# Side-chain replacements in a minibinder against reverse gyrase

The starting design was an 89-residue minibinder that laid a strand and a helix against its target, the helicase ATP-binding domain of reverse gyrase subunit B from Nanoarchaeum equitans.

Target sequence: FIRAYKGYSFSIIAPTGMGKTTFALVNALYWGKKGKKVYIIVPTRTLVKQLYEKINVFAERVGFDNIIVAYYGNNKQKKEAKELIKDGAFSILITSNQFLSRNFDLLKNNYFDIIFADDVDSIMKSSKNIDRILYLLGFSETTIEKAMQLIKLKISGKDLE

Starting sequence: MSDFERAGRNPAFQEAILAWADSPSATPVLVGPRSGLPPDLSSDIGDASLVFLLRLRYLRETGRYTREAVREAKRLYAAALLEIARRRS

Predicted starting complex, target first:
């Protein structure tokens, strides 16, 4: 575990043979320890719980002391998580895509250095969630609009091959 | 040579990136413009993340969001990451 954690310190894409979940958790702990803010988005609250339990096992083994927030559980747990999310008082956040869709107002004053979106296809089915992720990553509306205009021109005027 | 540039020249790493592009369940790392990840490459990888997300947004806006179109967007993102890795060597 510790060797795998160190061995993937620069990785942007999962290495061959590593599960996508383990990759996201190891990277989140590594970059969180370096002071980066990490957001892990998954399809279901059941997966949020599973990832939270697993990341805390990994965190203990590598001596990760920073705050990890996951949005799941009973009303008390959810209320506590919402307060930490609103205040930005965490290194790693784990939520479902439903939380992103319903609670963007709690998220929008945060920024994130890294977002792991598991699974791109399901999370990105909504253009609204795409825009929210771009905002949370710190892209300006001006940058997004200019880049989108250039993409439209390239697709419209692109020669084949 | 950074670790990312070294990995980009590794055939196993290239295979993993291409396999990710074909996988419906792969999790990409989405990086902001000021993240410093990797410290010397963050702007270029942030640009690749931006282009990837905006291609998906365009597919949604035009009603062309299909498994094949998403797979092609993922391939283009993977190609951009490999090009960034090679260019910095």
């Amino acid at each position: 575990f510790i060797r795998a954690y160190k061995g993937y310190s620069f990785s942007i894409i999962a290495p061959t043979g590593m599960g996508k979940t383990t990759f996201a958790l190891v990277n989140a702990l590594y970059w969180g320890k370096k002071g980066k803010k990490v957001y892990i988005i998954v399809p279901t609250r059941t997966l949020v719980k599973q990832l939270y339990e697993k990341i805390n096992v990994f965190a203990e083994r590598v001596g990760f002391d920073n705050i990890i927030v996951a949005y799941y559980g009973n009303n008390k747990q959810k209320k506590e998580a919402k307060e930490l999310i609103k205040d930005g008082a965490f290194s790693i956040l784990i939520t479902s895509n439903q939380f992103l869709s319903r609670n963007f107002d709690l998220l929008k004053n945060n920024y994130f250095d890294i977002i792991f979106a598991d699974d791109v296809d399901s999370i990105m089915k909504s253009s609204k969630n795409i825009d929210r992720i771009l905002y949370l990553l710190g892209f300006s509306e001006t940058t997004i609009e200019k880049a989108m205009q250039l993409i439209k021109l390239k697709i419209s005027g692109k020669d084949l091959e | 040579m950074s670790d990312f540039e070294r990995a980009g020249r590794n055939p196993a790493f290239q295979e993993a990136i291409l396999a990710w592009a074909d996988s419906p369940s792969a999790t990409p790392v989405l990086v902001g413009p000021r993240s410093g990840l990797p410290p010397d490459l963050s702007s270029d990888i942030g640009d690749a993340s931006l282009v990837f997300l905006l291609r998906l947004r365009y597919l949604r806006e035009t009603g062309r969001y299909t498994r094949e179109a998403v797979r092609e967007a993922k391939r283009l993102y993977a190609a951009a990451l490999l090009e960034i890795a090679r260019r910095r060597s």

All structures and binding outcomes described here were computed, not measured.

The binder's strand and adjoining loop paired with the target backbone, L30 with target I115 and G32 with target D113. Its third helix set L50, L53, L54 and Y58 against a largely hydrophobic surface that included target M124, L134, A147 and M148, while its second helix covered target I13. Each round modified the best design so far, called the parent sequence.

## Round 1: D3L

Next to the parent sequence, the D3L variant was predicted to bind about equally well. In the first helix, aspartate had only grazed target S9, whereas leucine rested on target F10. This hydrophobic contact brought no evident benefit, and the replacement was dropped.

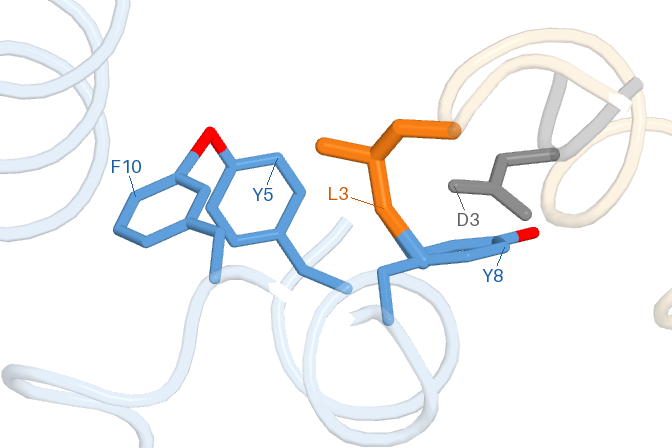
D3L near target Y5, Y8 and F10, with the old binder laid onto the new pose (old side chain gray, new orange, target residues blue). Here and below, any dashes link polar atoms that lie close in one sampled model; a bond that most other predictions lack is treated as absent in the text.

## Round 2: D3E, I17V and L54F

With D3E, I17V and L54F, the modelled complex seemed more loosely bound, and the set was discarded. The variant could not be placed reliably. Binder I17 had covered target I13, and L54 had nestled among target I144, A147, M148 and I151. Phenylalanine may have crowded that site, although no replacement was isolated as the cause.

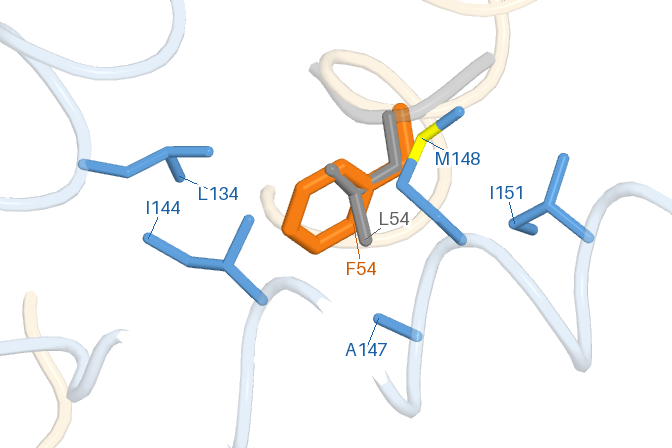
L54F among target L134, I144, A147, M148 and I151.

## Round 3: D3L, T27F and S35F

When D3L, T27F and S35F were introduced, predicted binding was essentially no different. Binder F27 exchanged a hydrogen bond to target D118 for broader packing, F35 reached target I12, W31 and I114, and L3 found no stable partner. Binder L37 meanwhile lost target K36 and I114, perhaps offsetting the gains. None was retained.

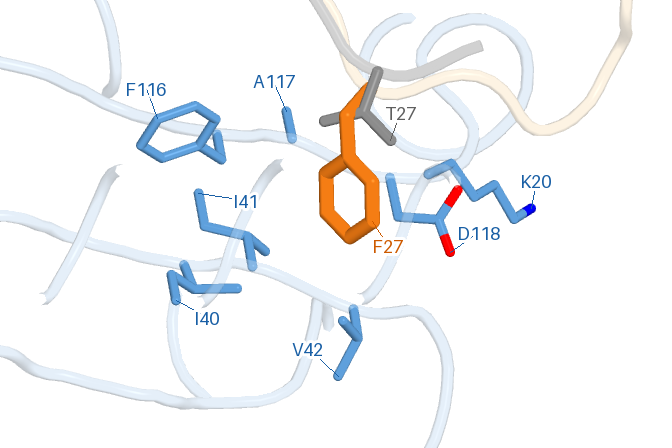
T27F beside target K20, V42, F116, A117 and D118.

## Round 4: D3E

Predicted affinity for the D3E variant stayed about the same. The longer acid brushed target I2 instead of S9 and remained peripheral, while binder S25 lost its backbone hydrogen bond to target K20. The parent sequence stood.

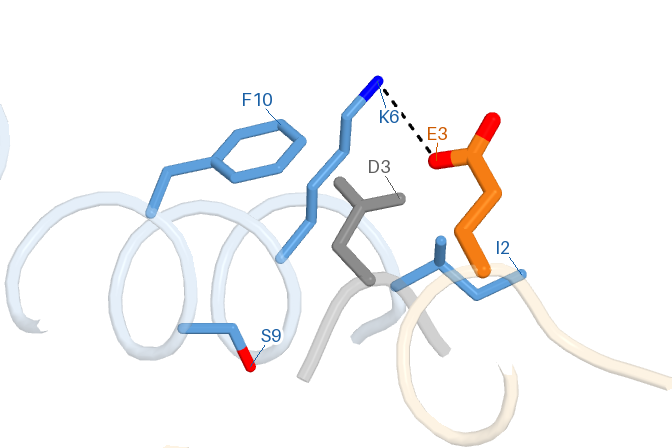
D3E near target I2, K6, S9 and F10.

## Round 5: P33V

P33V undermined the predicted interaction and was rejected. The loop proline had lain against target G138 and F139, and the variant gave no dependable pose. Proline restricts the backbone, so it may have held the turn leaving the binder's strand in shape.

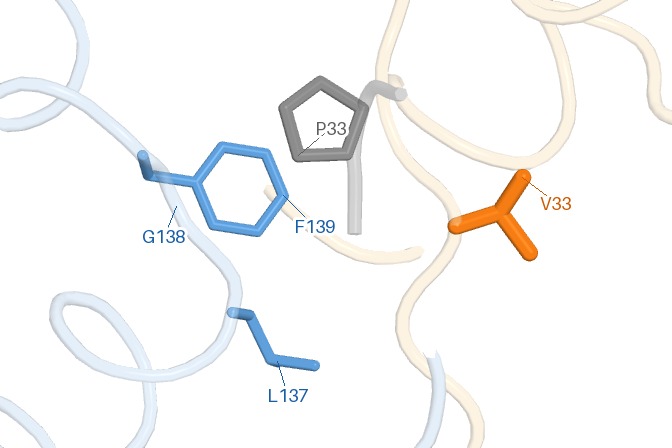
P33V laid onto the earlier design's pose, beside target L137, G138 and F139.

## Round 6: L56Y

Compared with the parent sequence, the L56Y variant was expected to bind similarly. This third-helix position kept its contact with target M124, and target D121 gained a hydrogen bond from the tyrosine and a salt bridge from binder K74. Such polar pairs may barely repay the cost of shedding water. Leucine stayed.

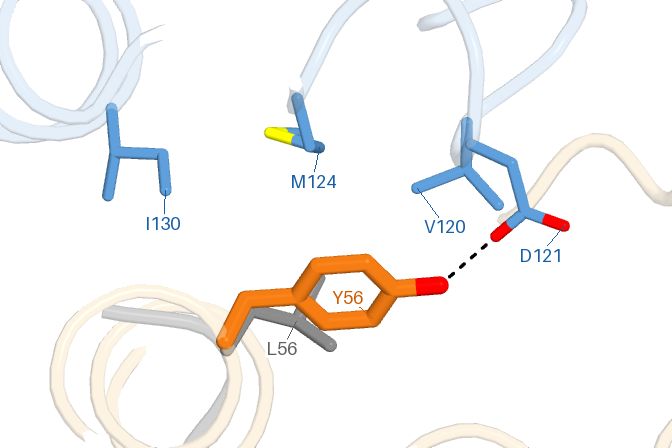
L56Y with target V120, D121, M124 and I130.

## Round 7: S25Q

With S25Q, the computed complex seemed about as tightly bound. Both loop residues bonded to target K20 through their backbone, which probably explains why a longer neutral side chain added nothing. Serine remained.

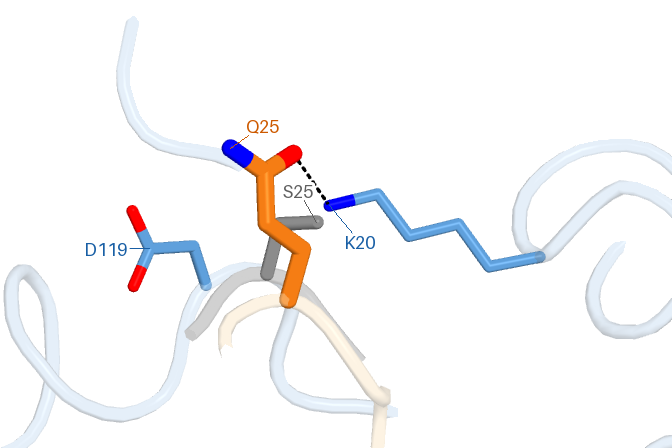
S25Q beside target K20 and D119.

## Round 8: D3M, P28W and L50Y

When D3M, P28W and L50Y were introduced, the predicted complex was far weaker, and all were discarded. No trustworthy pose emerged. Binder D3 had been peripheral, but P28 had touched target V120, and L50 had met target F139 and A147. Aromatic bulk at either packed site was a plausible but unproven cause.

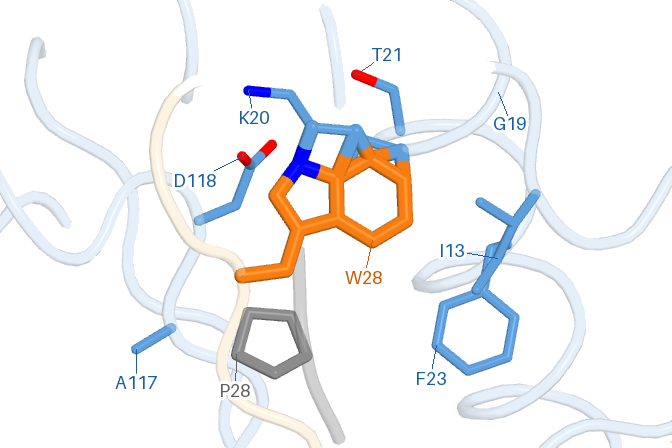
P28W with target I13, K20, F23, A117 and D118.

## Round 9: L37I

Predicted affinity for the L37I variant went up, and it became the parent sequence. Isoleucine preserved this loop's contacts with target W31, K36 and I114 and added D113. Binder V29 and V31 also reached target I114, although S25 lost its bond to target K20. Branching nearer the backbone may have seated loop and strand more snugly without adding bulk.

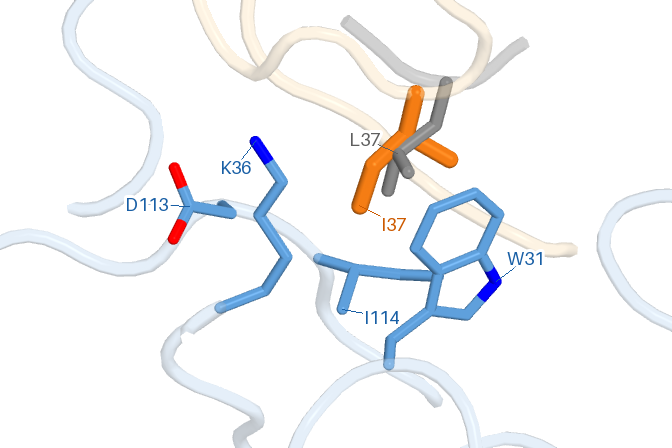
L37I against target W31, K36, D113 and I114.

## Round 10: P28V

P28V reinforced the modelled interaction and was carried forward. In the parent sequence, proline only skimmed target V120. Valine packed against it and formed a backbone hydrogen bond with target A117, while binder A26 paired with the V120 backbone. Valine has the amide hydrogen that proline lacks, and the extended strand pairing probably outweighed lost packing on target Y8, F23 and I115.

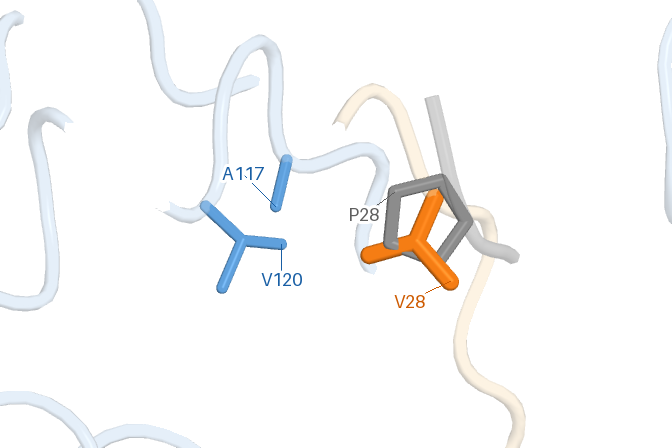
P28V beside target A117 and V120.

## Round 11: Y58R

Next to the parent sequence, the Y58R variant was predicted to bind about as well. Like tyrosine, arginine lay along target M148, K152 and I155, but it brought positive charge near K152. Preserved packing, with a new contact between binder R57 and target M148, may have compensated. Tyrosine was kept.

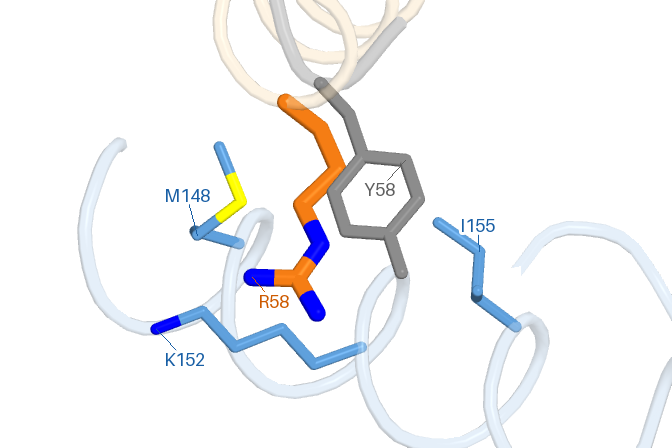
Y58R against target M148, K152 and I155.

## Round 12: R60V

With R60V, the modelled complex seemed more tightly bound, and the replacement was adopted. In the third helix, arginine had leaned on target M124, whereas valine met target K125. Binder R55 gained target I151 and binder Y65 gained target K125, although R55 neared the like-charged target K154 and T27 lost its hydrogen bond to target D118. A compact side chain may have let the helix settle better.

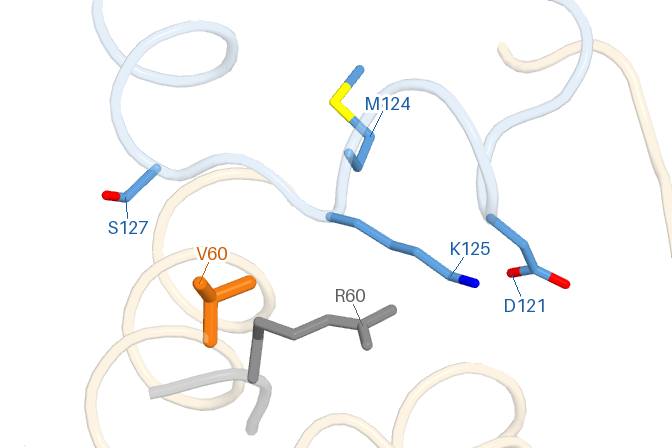
R60V near target D121, M124, K125 and S127.

## Round 13: D3E, I17L and S25D

When D3E, I17L and S25D were introduced, the predicted complex was tighter, and all entered the parent sequence. Binder E3 now rested on target F10, and L17 still covered target I13. Position 25 traded hydrogen bonds with target K20 and D119 for a salt bridge to K20, which binder T27 also engaged. Charge pairing was an attractive explanation, since D3E alone had earlier been neutral, but the contributions were not separated.

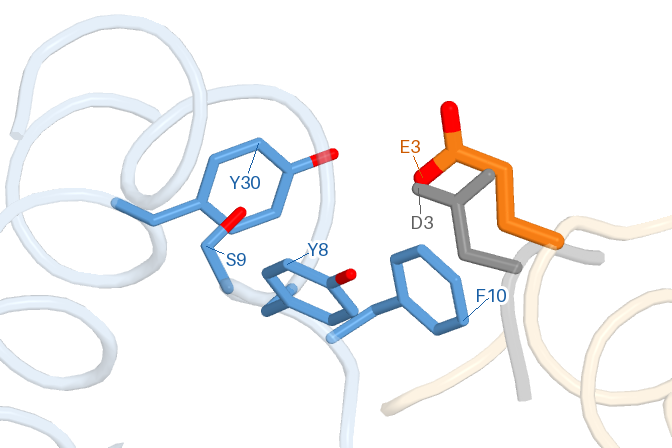
D3E near target Y8, S9, F10 and Y30.

## Round 14: Y58R

Predicted affinity for Y58R, made on the updated parent sequence, went down. Arginine again approached the positive target K152, but unlike in round 11 it lost contact with target M148. Repulsion may have mattered more with less packing to balance it. Tyrosine stayed.

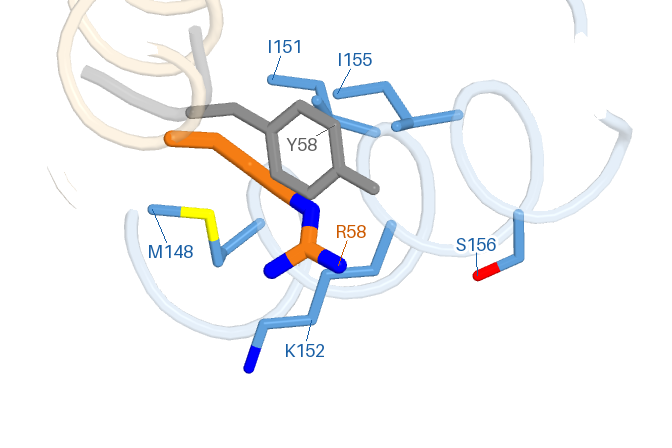
Y58R with target M148, I151, K152, I155 and S156.

## Round 15: F13I, V29N and I37W

Together, F13I, V29N and I37W undermined the computed interaction and were rejected. Binder position 13 had little contact before or after. N29 kept target F116 but lost I12 and I114, while W37 retained only target W31. A polar group on a hydrophobic surface and an oversized loop residue could each have contributed.

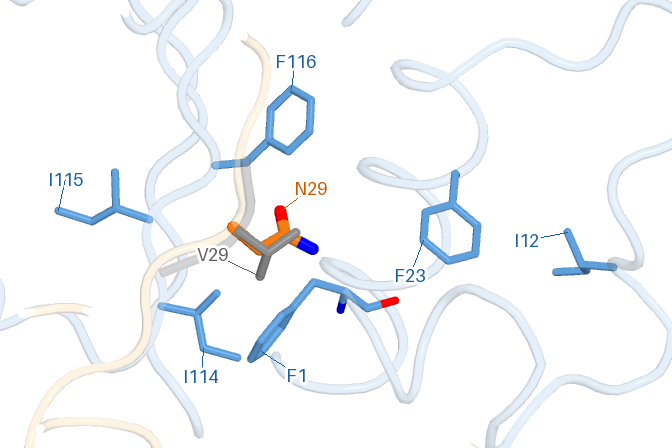
V29N among target I12, F23, I114, I115 and F116.

## Round 16: I37F

Relative to the parent sequence, the I37F variant was predicted to bind worse and was dropped. Like tryptophan, phenylalanine touched target W31 but gave up K36, D113 and I114. This isolated replacement suggested that the site suited a branched aliphatic side chain better than a ring.

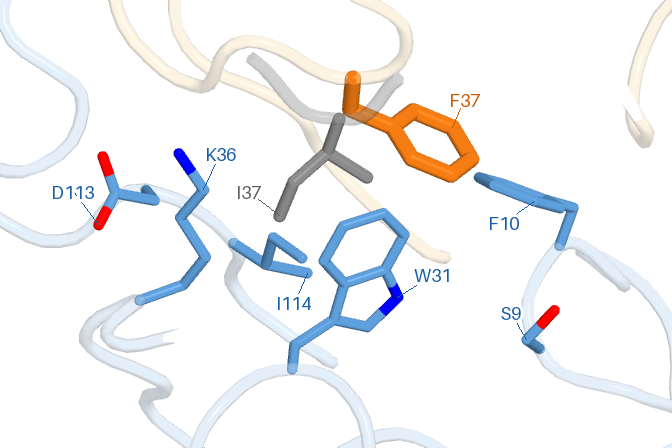
I37F near target W31, K36, D113 and I114.

## Round 17: R55M

With R55M, the modelled complex seemed more loosely bound, so arginine remained. It had lain against target I151, which methionine scarcely reached, and binder R64 lost its salt bridge to target D159. The penalty may therefore have been partly indirect.

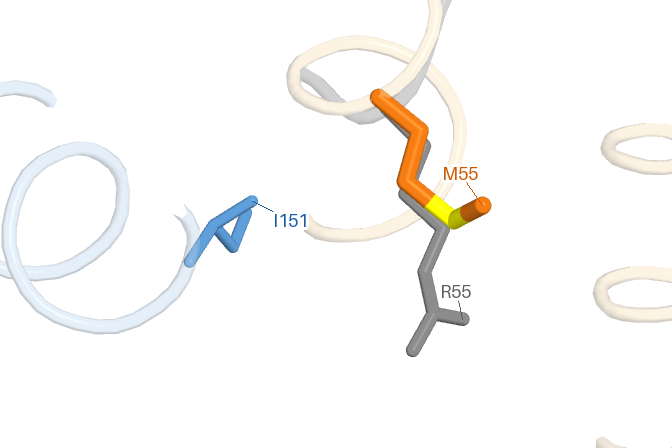
R55M beside target I151.

## The final design and what the predictions favor

The best design came from round 13. It carried D3E, I17L, S25D, P28V, L37I and R60V, and was predicted to bind far better than the start, with a confidently modelled interface.

Final sequence: MSEFERAGRNPAFQEALLAWADSPDATVVLVGPRSGIPPDLSSDIGDASLVFLLRLRYLVETGRYTREAVREAKRLYAAALLEIARRRS

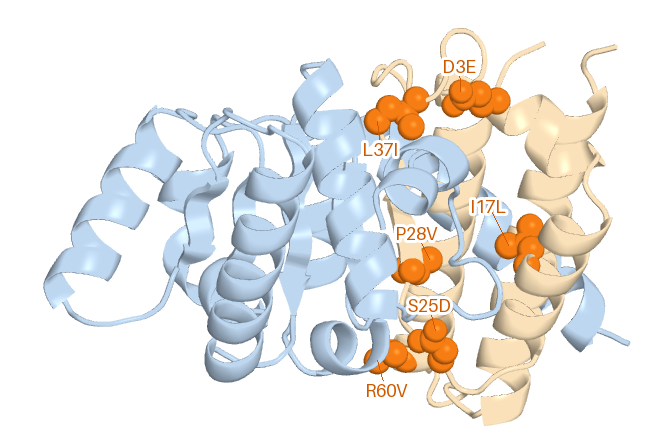
The final complex, with the target pale blue, the binder pale orange and side chains that differ from the start as orange spheres.

The predictions favor a binder whose residues 26, 28, 30 and 32 pair with the backbone of target V120, A117, I115 and D113, with valine rather than proline at 28. Around this strand they favor a small hydrophobic residue at 29, proline at 33, isoleucine at 37 and, less certainly, an acid at 25 facing target K20.

On the binder's third helix, the favored arrangement has leucines at 50, 53 and 54 against the target's hydrophobic helical surface, arginine at 55 and tyrosine at 58. A compact valine suits position 60, while binder R57 and the nearby R64 pair with target D131 and D159.

The predictions argue against aromatic residues at binder position 37 and positive charge beside target K152. Large rings at 28, 50 and 54 are also suspect, though they were tested only in combinations. Extra contacts alone often did nothing for predicted binding, and the gains came with modestly sized side chains that appeared to improve fit, backbone pairing or charge matching.